User: The target is small nuclear ribonucleoprotein Sm D3 from Pichiaceae.

Target sequence: MGISVPIKLLNEAQGHIISLELNNGISYRGKLIEAEDNMNVQLKDVVVIGKDGSTQKASQVYIRGSQIQFFSLPEILVHAPMFETSKGQVSKKN

Starting minibinder sequence: SWEEVARILLRLAEELREMLEAEGIKILRYLIIVDEEGRIAMLTLTVQARKRGRKRSKIFIFQGKMEANEESFRRFINFAFRKINEIIQAQ

Computed backbone of the complex, before any changes:
């Protein structure tokens, strides 16, 4: 099966502005510099949006994948047709 | 058993896929990883969603760690559905 679809999409998003929300409700928007296979990401030129709607800026942040509830990627990165043949699976963790 | 849990979760995932796609949310990929004891699952859900009447869409990648049971999975999918609609409708 190779590299999973989420990782392929994040790799395609490098250099683009993305948004993500943490499990605690804090959001980040910034340029995706690097994405690791465990979904850890490094962002540049970041706007941090608190749960109360407050904003702060940061030049760079590193965010652990385990803290991320979801990513929102720009439409220009959609490659939907290429992933239609295998949509889902359940696997055992060793 | 792990096998029984996996069967239940796979059936549930396909039911929820049908529900999401009826609402205009296309599942591109999902992956469910269940521990050896069949107690904890990790889910990754990749979807494409579009506001009605628009050509453009957005890609969402949701992830979560939860108890490996139907209630927790439905709660996760409902959360994802709410967040997607909030973001898409705000366009």
């Amino acid at each position: 099966m190779g590299i999973s679809v989420p990782i392929k999409l994040l790799n395609e998003a490098q250099g683009h502005i993305i948004s993500l929300e943490l499990n605690n409700g804090i959001s980040y928007r910034g340029k995706l510099i690097e994405a690791e296979d465990n979904m850890n990401v490094q962002l540049k030129d970041v706007v941090v949006i608190g749960k109360d709607g407050s904003t702060q800026k940061a030049s760079q942040v590193y965010i652990r994948g385990s803290q991320i509830q979801f990513f929102s990627l720009p439409e220009i990165l959609v490659h939907a047709p290429m992933f239609e043949t295998s949509k889902g699976q359940v696997s055992k963790k060793n | 058993s792990w096998e029984e849990v996996a069967r239940i979760l796979l059936r549930l995932a396909e039911e929820l896929r049908e529900m999401l796609e009826a609402e205009g949310i296309k599942i591109l990929r999902y992956l469910i990883i269940v521990d050896e004891e069949g107690r904890i699952a990790m889910l990754t859900l990749t979807v494409q969603a579009r506001k009605r009447g628009r050509k453009r869409s957005k890609i969402f990648i949701f992830q979560g760690k939860m108890e490996a049971n139907e209630e927790s999975f439905r709660r996760f999918i409902n959360f994802a559905f709410r967040k997607i609609n909030e973001i898409i409708q705000a366009q």

Model: All structures and binding outcomes here are computational estimates, and none has been measured.

User: Binder Tyr30 lies against target Lys87 and Gly88, with backbone hydrogen bonds to Lys87 and Gln89. Which binds more strongly, the start or a variant with arginine in place of Tyr30?

Model: The start is predicted to bind far more strongly, so it stays. The variant cannot be placed reliably on the target. One possible reason is that arginine brings positive charge to a lysine-rich stretch.

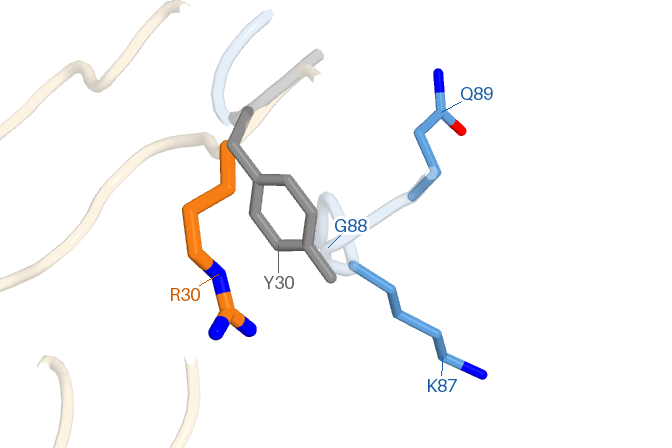
Arginine (orange) in place of Tyr30 (gray), with target Lys87, Gly88 and Gln89 in blue. Each close-up shows one of several predicted models, with close polar atoms joined by dashes; some don't hold up in repeat predictions, and the text doesn't count them.

User: Binder Glu36 touches target Lys92, and binder Ser57 bonds through its backbone to target Glu75. Do aspartate in place of Glu36 and asparagine in place of Ser57 reduce the hold?

Model: Yes, the predicted hold is reduced, and neither is kept. Asp36 gains a salt bridge to target Lys92, but Asn57 only grazes target Glu75 and its neighbours. The lost hydrogen bond may outweigh the bridge, though the effects cannot be separated.

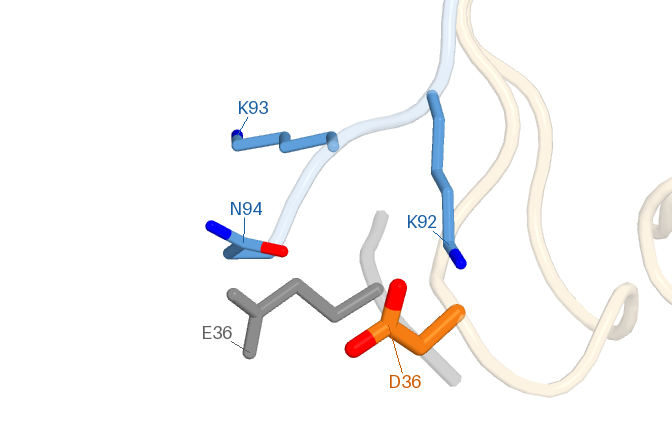
Aspartate in place of Glu36, with target Lys92, Lys93 and Asn94.

User: Evaluate histidine in place of Val34 with glutamate in place of Met42. Val34 pairs its backbone with target Ser91 and Lys93, while Met42 just brushes that lysine.

Model: The variant probably matches the start in predicted binding, so the start stays. Glu42 forms a salt bridge with target Lys93, while His34 meets target Lys92 but loses the Ser91 bond. Gain and loss may cancel.

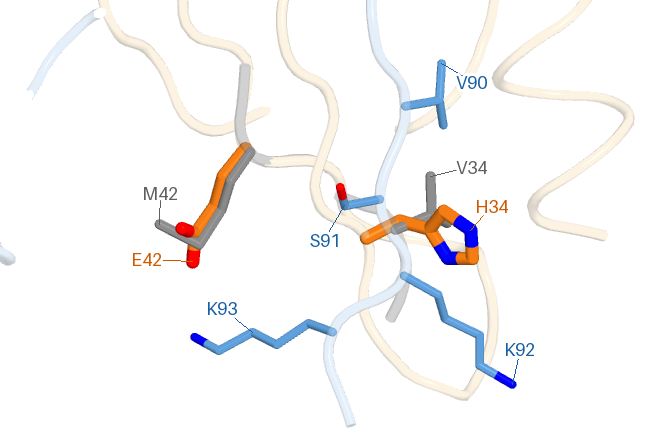
Histidine in place of Val34 and glutamate in place of Met42, with target Val90 through Lys93.

User: Binder Leu31 rests against target Gln89. Is a variant with histidine in place of Leu31 going to bind worse?

Model: No, it is predicted to bind better, and becomes the best design so far. His31 still touches target Gln89 and adds a hydrogen bond to target Ser91. Its polar ring plausibly suits these polar neighbours.

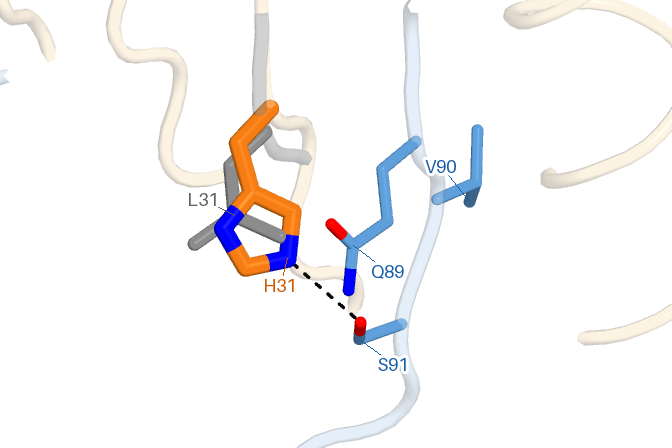
Histidine in place of Leu31, with target Gln89, Val90 and Ser91.

User: Binder Ala6, in the first helix, touches target Val90. How does glutamate in place of Ala6 rank against the best design so far?

Model: They look equivalent in the predictions, so alanine stays. Glu6 still meets target Val90, and binder Trp2 and Leu9 now join it, apparently adding little.

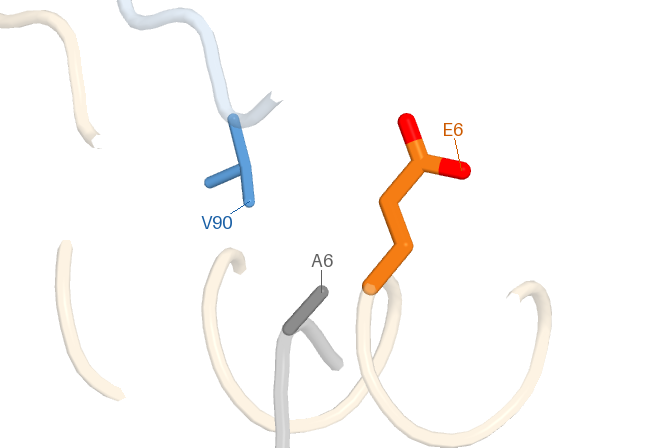
Glutamate in place of Ala6, with target Val90.

User: Binder Ile32 covers target Val90 and pairs with the backbone of target Gln89 and Ser91; binder Val34 continues the pairing. Do serine in place of Ile32 and isoleucine in place of Val34 loosen the hold?

Model: Yes, the modelled hold is far weaker, and both are dropped. The backbone bonds survive and both new residues touch target Val90. Serine offers less nonpolar surface and favors strands less than isoleucine, which may matter, but either replacement could contribute.

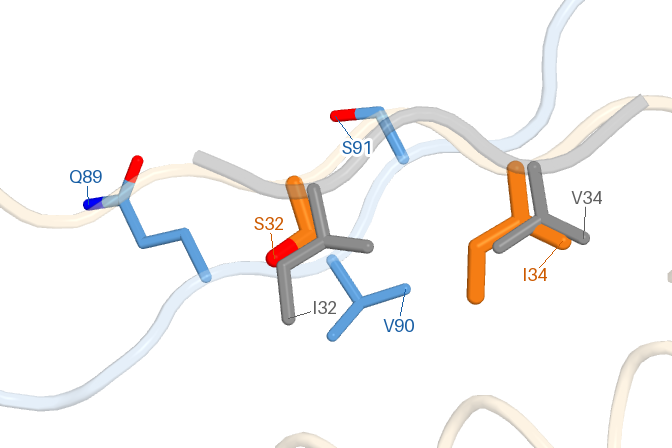
Serine in place of Ile32 and isoleucine in place of Val34, with target Gln89, Val90 and Ser91.

User: Evaluate tyrosine in place of Ala6, the small residue beside target Val90.

Model: It is expected to match the best design so far and is not kept. Tyr6 and binder Leu9 touch target Val90, and binder Tyr30 gains a backbone bond to target Lys87. With alanine, glutamate and tyrosine faring alike, this position seems permissive.

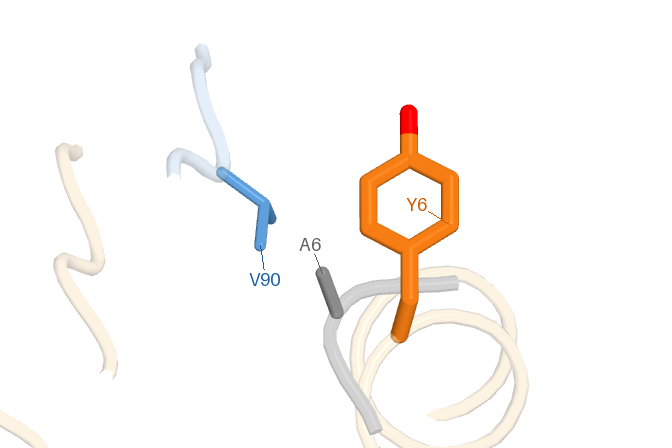
Tyrosine in place of Ala6, with target Val90.

User: Will tyrosine in place of Val34, whose backbone pairs with target Ser91 and Lys93, make binding worse?

Model: Yes, predicted binding is worse, so valine stays. Tyr34 loses the bond to target Ser91, and binder Leu10 leaves target Val90. A bulky ring may disturb the pairing. Histidine loses the same bond at no net cost, but its accompanying replacement could compensate.

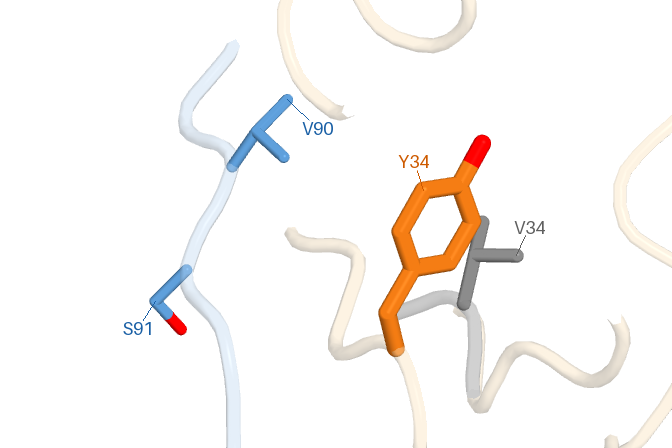
Tyrosine in place of Val34, with target Val90 and Ser91.

User: Rank arginine in place of Ser57, whose backbone bonds to target Glu75, against the best design so far. Which binds more strongly?

Model: Neither, by prediction, and serine stays. Arg57 only skims target Glu75 and Val78, while binder Arg56 gains a salt bridge to that glutamate, perhaps making up for the lost bond.

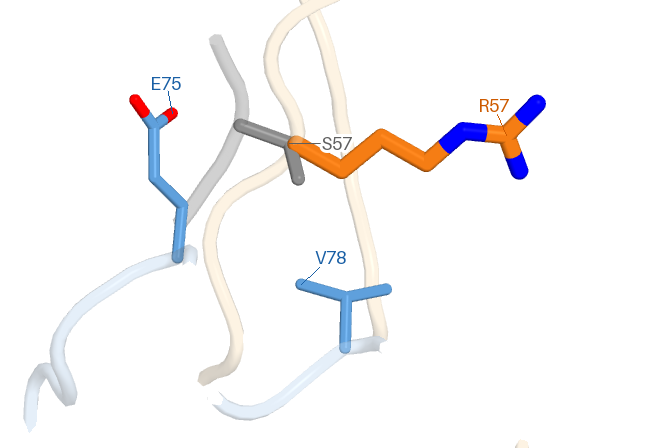
Arginine in place of Ser57, with target Glu75 and Val78.

User: Binder Ile61, in the third strand, sits among target Pro6, Leu9, Phe71 and Leu73, pairing its backbone with Phe71. Does tyrosine in place of Ile61 reduce the hold?

Model: Yes, the computed hold is reduced, so isoleucine stays. Tyr61 keeps the pairing and reaches target Met39, but loses target Leu9 and Leu73. The larger, polar-tipped ring probably fits this hydrophobic patch poorly.

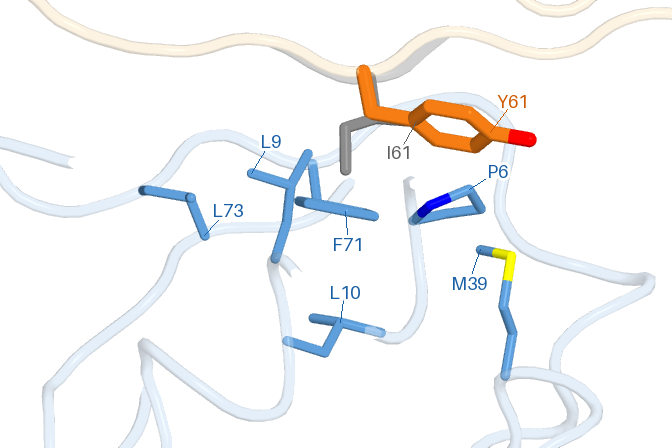
Tyrosine in place of Ile61, with target Pro6, Leu9, Leu10, Met39, Phe71 and Leu73.

User: Evaluate arginine in place of Tyr30 now that the binder carries His31. Here Tyr30 lies on target Gly88 and pairs with target Gln89.

Model: It is predicted to fall far below the best design so far and is dropped. Arg30 keeps those contacts and bonds to the backbone of target Ser86, while binder His31 loses packing against target Ser91. The contacts hardly explain so large a fall; perhaps an aromatic ring covers the glycine better.

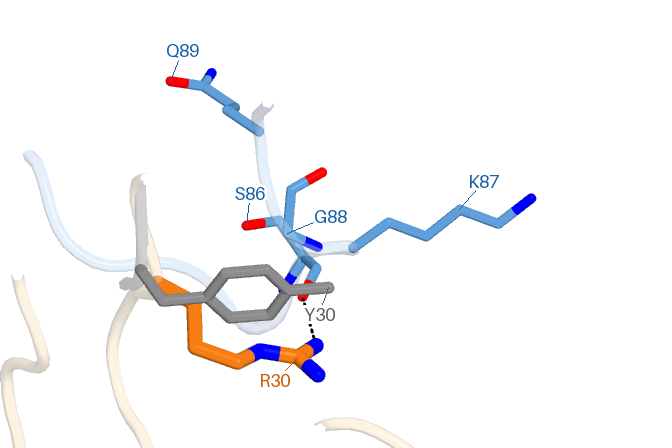
Arginine in place of Tyr30, with target Ser86 through Gln89.

User: Binder His31 touches target Gln89 and bonds to target Ser91, while binder Lys58 scarcely reaches target Ser72 and Leu73. Will a variant with leucine in place of His31 and leucine in place of Lys58 bind worse?

Model: No, better by prediction, and it becomes the best design so far. Leu31 meets target Val5 and Gln89, and binder Ile33 and Met42 settle against target Pro6 as binder Thr44 withdraws. Leu58 only brushes target Leu73 and Pro74, so any benefit from it may be indirect.

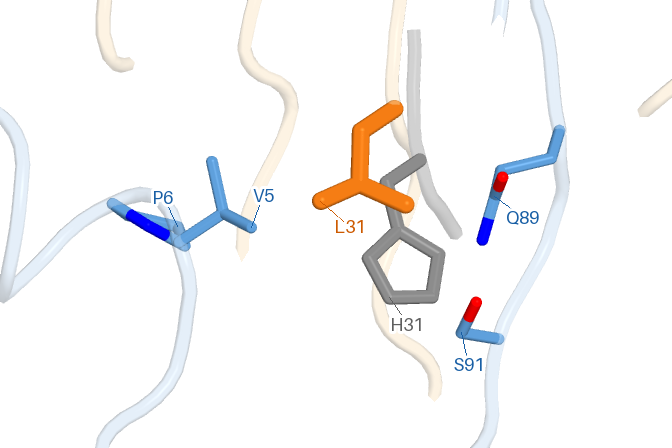
Leucine in place of His31, with the old binder laid onto the new pose beside target Val5, Pro6, Gln89 and Ser91.

User: Binder Lys83, in the second helix, forms a salt bridge with target Glu21 and leans on target Phe70. How does arginine in place of Lys83 rank?

Model: The two look equivalent in predicted strength, so lysine stays. Arg83 preserves both interactions, suggesting that either long, positive side chain serves, although binder Ser57 loses its bond to target Glu75.

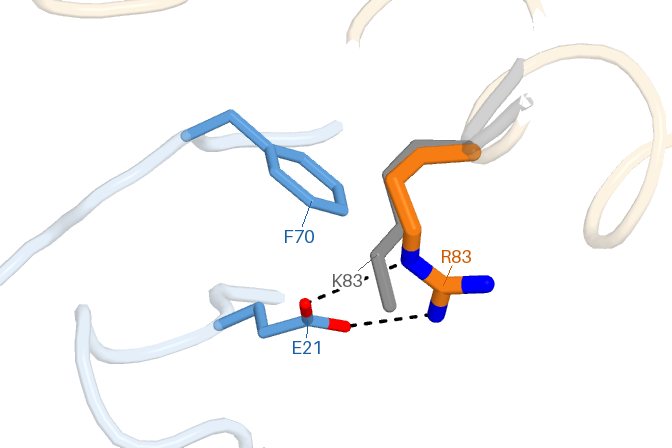
Arginine in place of Lys83, with target Glu21 and Phe70.

User: Binder Met42 touches target Pro6 and Met39, and binder Ile61 touches target Pro6 and Phe71. Do isoleucine in place of Met42 and threonine in place of Ile61 weaken the hold?

Model: Yes, the expected hold is far weaker, and both are dropped. No dependable bound arrangement emerges. Shorter side chains, one of them polar, may leave target Pro6 poorly covered, but neither can be blamed alone.

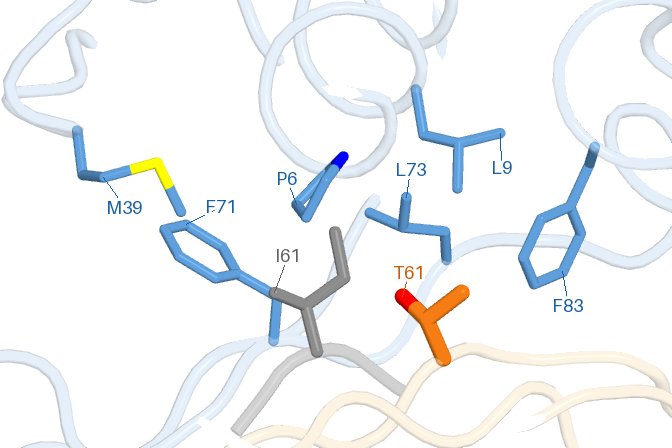
Threonine in place of Ile61, laid onto the earlier design's pose beside target Pro6, Leu9, Met39, Phe71, Leu73 and Phe83.

User: Evaluate tyrosine in place of Ile61 in the current design, where the isoleucine rests on target Pro6 and Phe71.

Model: It is predicted to underperform by a wide margin, so isoleucine stays. Tyr61 again adds target Met39, but binder Ile33 and Met42 lose target Pro6, and binder Leu31 loses target Val5. The ring likely crowds its neighbours off the target helix.

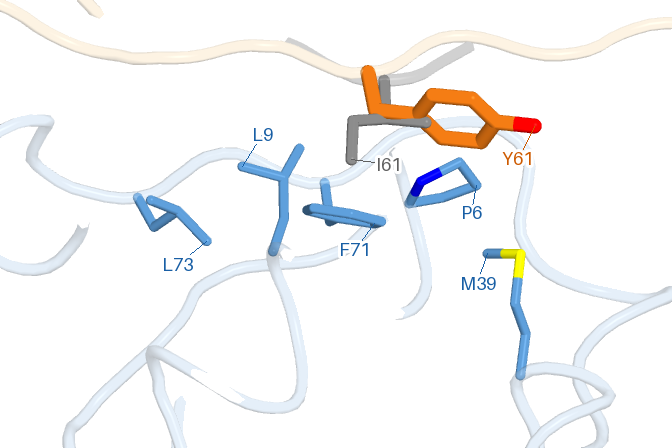
Tyrosine in place of Ile61, with target Pro6, Leu9, Met39, Phe71 and Leu73.

User: Binder Ala6 touches target Val90, and binder Thr44, in the second strand, grazes target Pro6 and Leu9. Will glutamate in place of Ala6 with isoleucine in place of Thr44 bind worse?

Model: No, about equally in the predictions, and neither is kept. Glu6 stays on target Val90, Ile44 contacts target Pro6 and Phe83, and binder Ile61 reaches target Leu9. The extra packing appears merely tolerated.

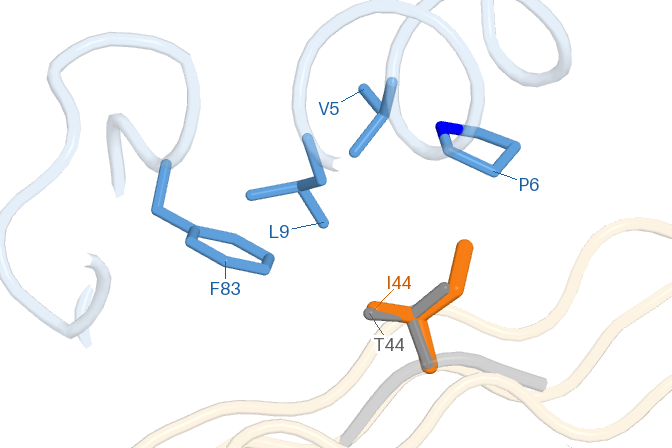
Isoleucine in place of Thr44, with target Val5, Pro6, Leu9 and Phe83.

User: Rank tryptophan in place of Thr44, with its faint contact to target Pro6 and Leu9, against the best design so far.

Model: The best design so far is predicted to bind more strongly, and stays. Trp44 reaches target Val5, Leu9 and Phe83, but binder Leu31 loses that valine and binder Gln63 loses a hydrogen bond to target Gln69. There seems to be room for isoleucine here, but too little for tryptophan.

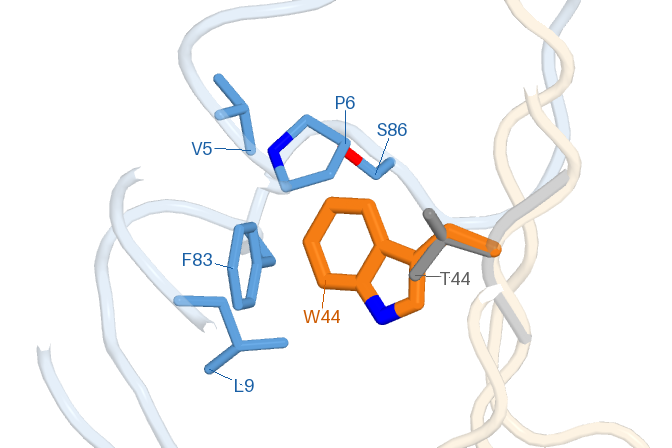
Tryptophan in place of Thr44, with target Val5, Pro6, Leu9, Phe83 and Ser86.

User: Binder Ala6 and Ile32 both touch target Val90. Do glutamate in place of Ala6 and glutamine in place of Ile32 reduce the hold?

Model: Yes, the predicted hold is reduced, and both are dropped. Glu6 makes no lasting contact, while Gln32 retains target Val90 and the backbone pairing. Since Glu6 alone is neutral in an earlier variant, the likelier cause is polar glutamine against a nonpolar valine.

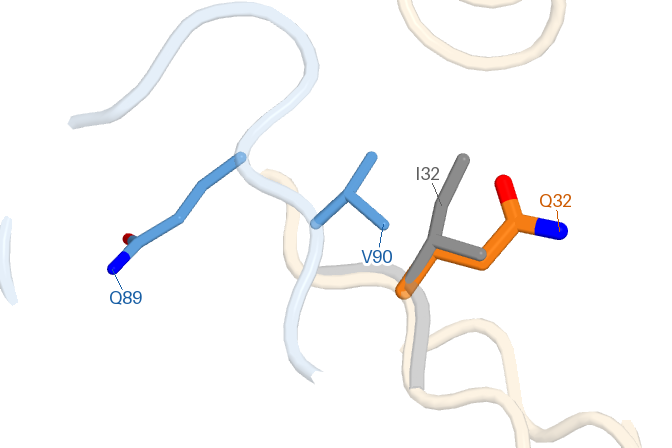
Glutamine in place of Ile32, with target Gln89 and Val90.

User: Which design is best overall?

Model: The one with binder Leu31 and Leu58: SWEEVARILLRLAEELREMLEAEGIKILRYLIIVDEEGRIAMLTLTVQARKRGRKRSLIFIFQGKMEANEESFRRFINFAFRKINEIIQAQ

It is predicted to bind far better than the start. Because position 31 returns to leucine, the only net replacement is leucine in place of Lys58, whose slight target contacts do not explain the gain.

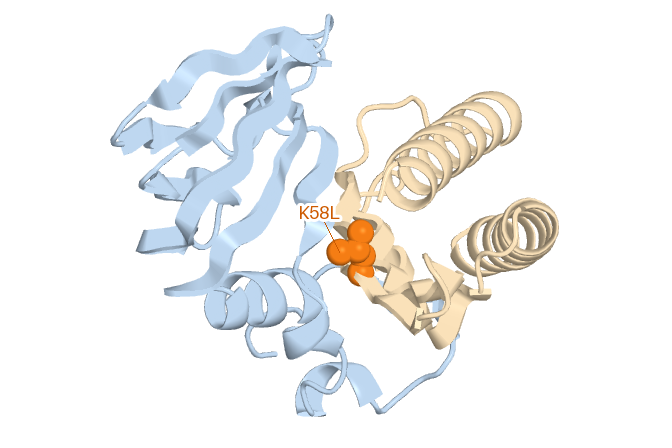
The final complex, with the target pale blue, the binder pale orange and leucine in place of Lys58 as orange spheres.

User: What does this target want from a binder?

Model: The predictions favor backbone pairing along two target stretches. Against target Lys87 through Lys93, they favor an aromatic ring at binder position 30 and branched, nonpolar side chains at 32 and 34. Against target Phe71 and Leu73, binder Ile61 and Ile59 supply pairing and hydrophobic packing, with leucine preferred to lysine at 58.

Around these, binder Ile33 and Met42 cover target Pro6, binder Phe60, Phe62 and Ile87 surround target Phe70, and lysine or arginine at binder position 83 meets target Glu21. Binder position 6 is forgiving. The predictions disfavor arginine at binder position 30, tyrosine at 34 or 61, tryptophan at 44, and probably polar side chains at 32.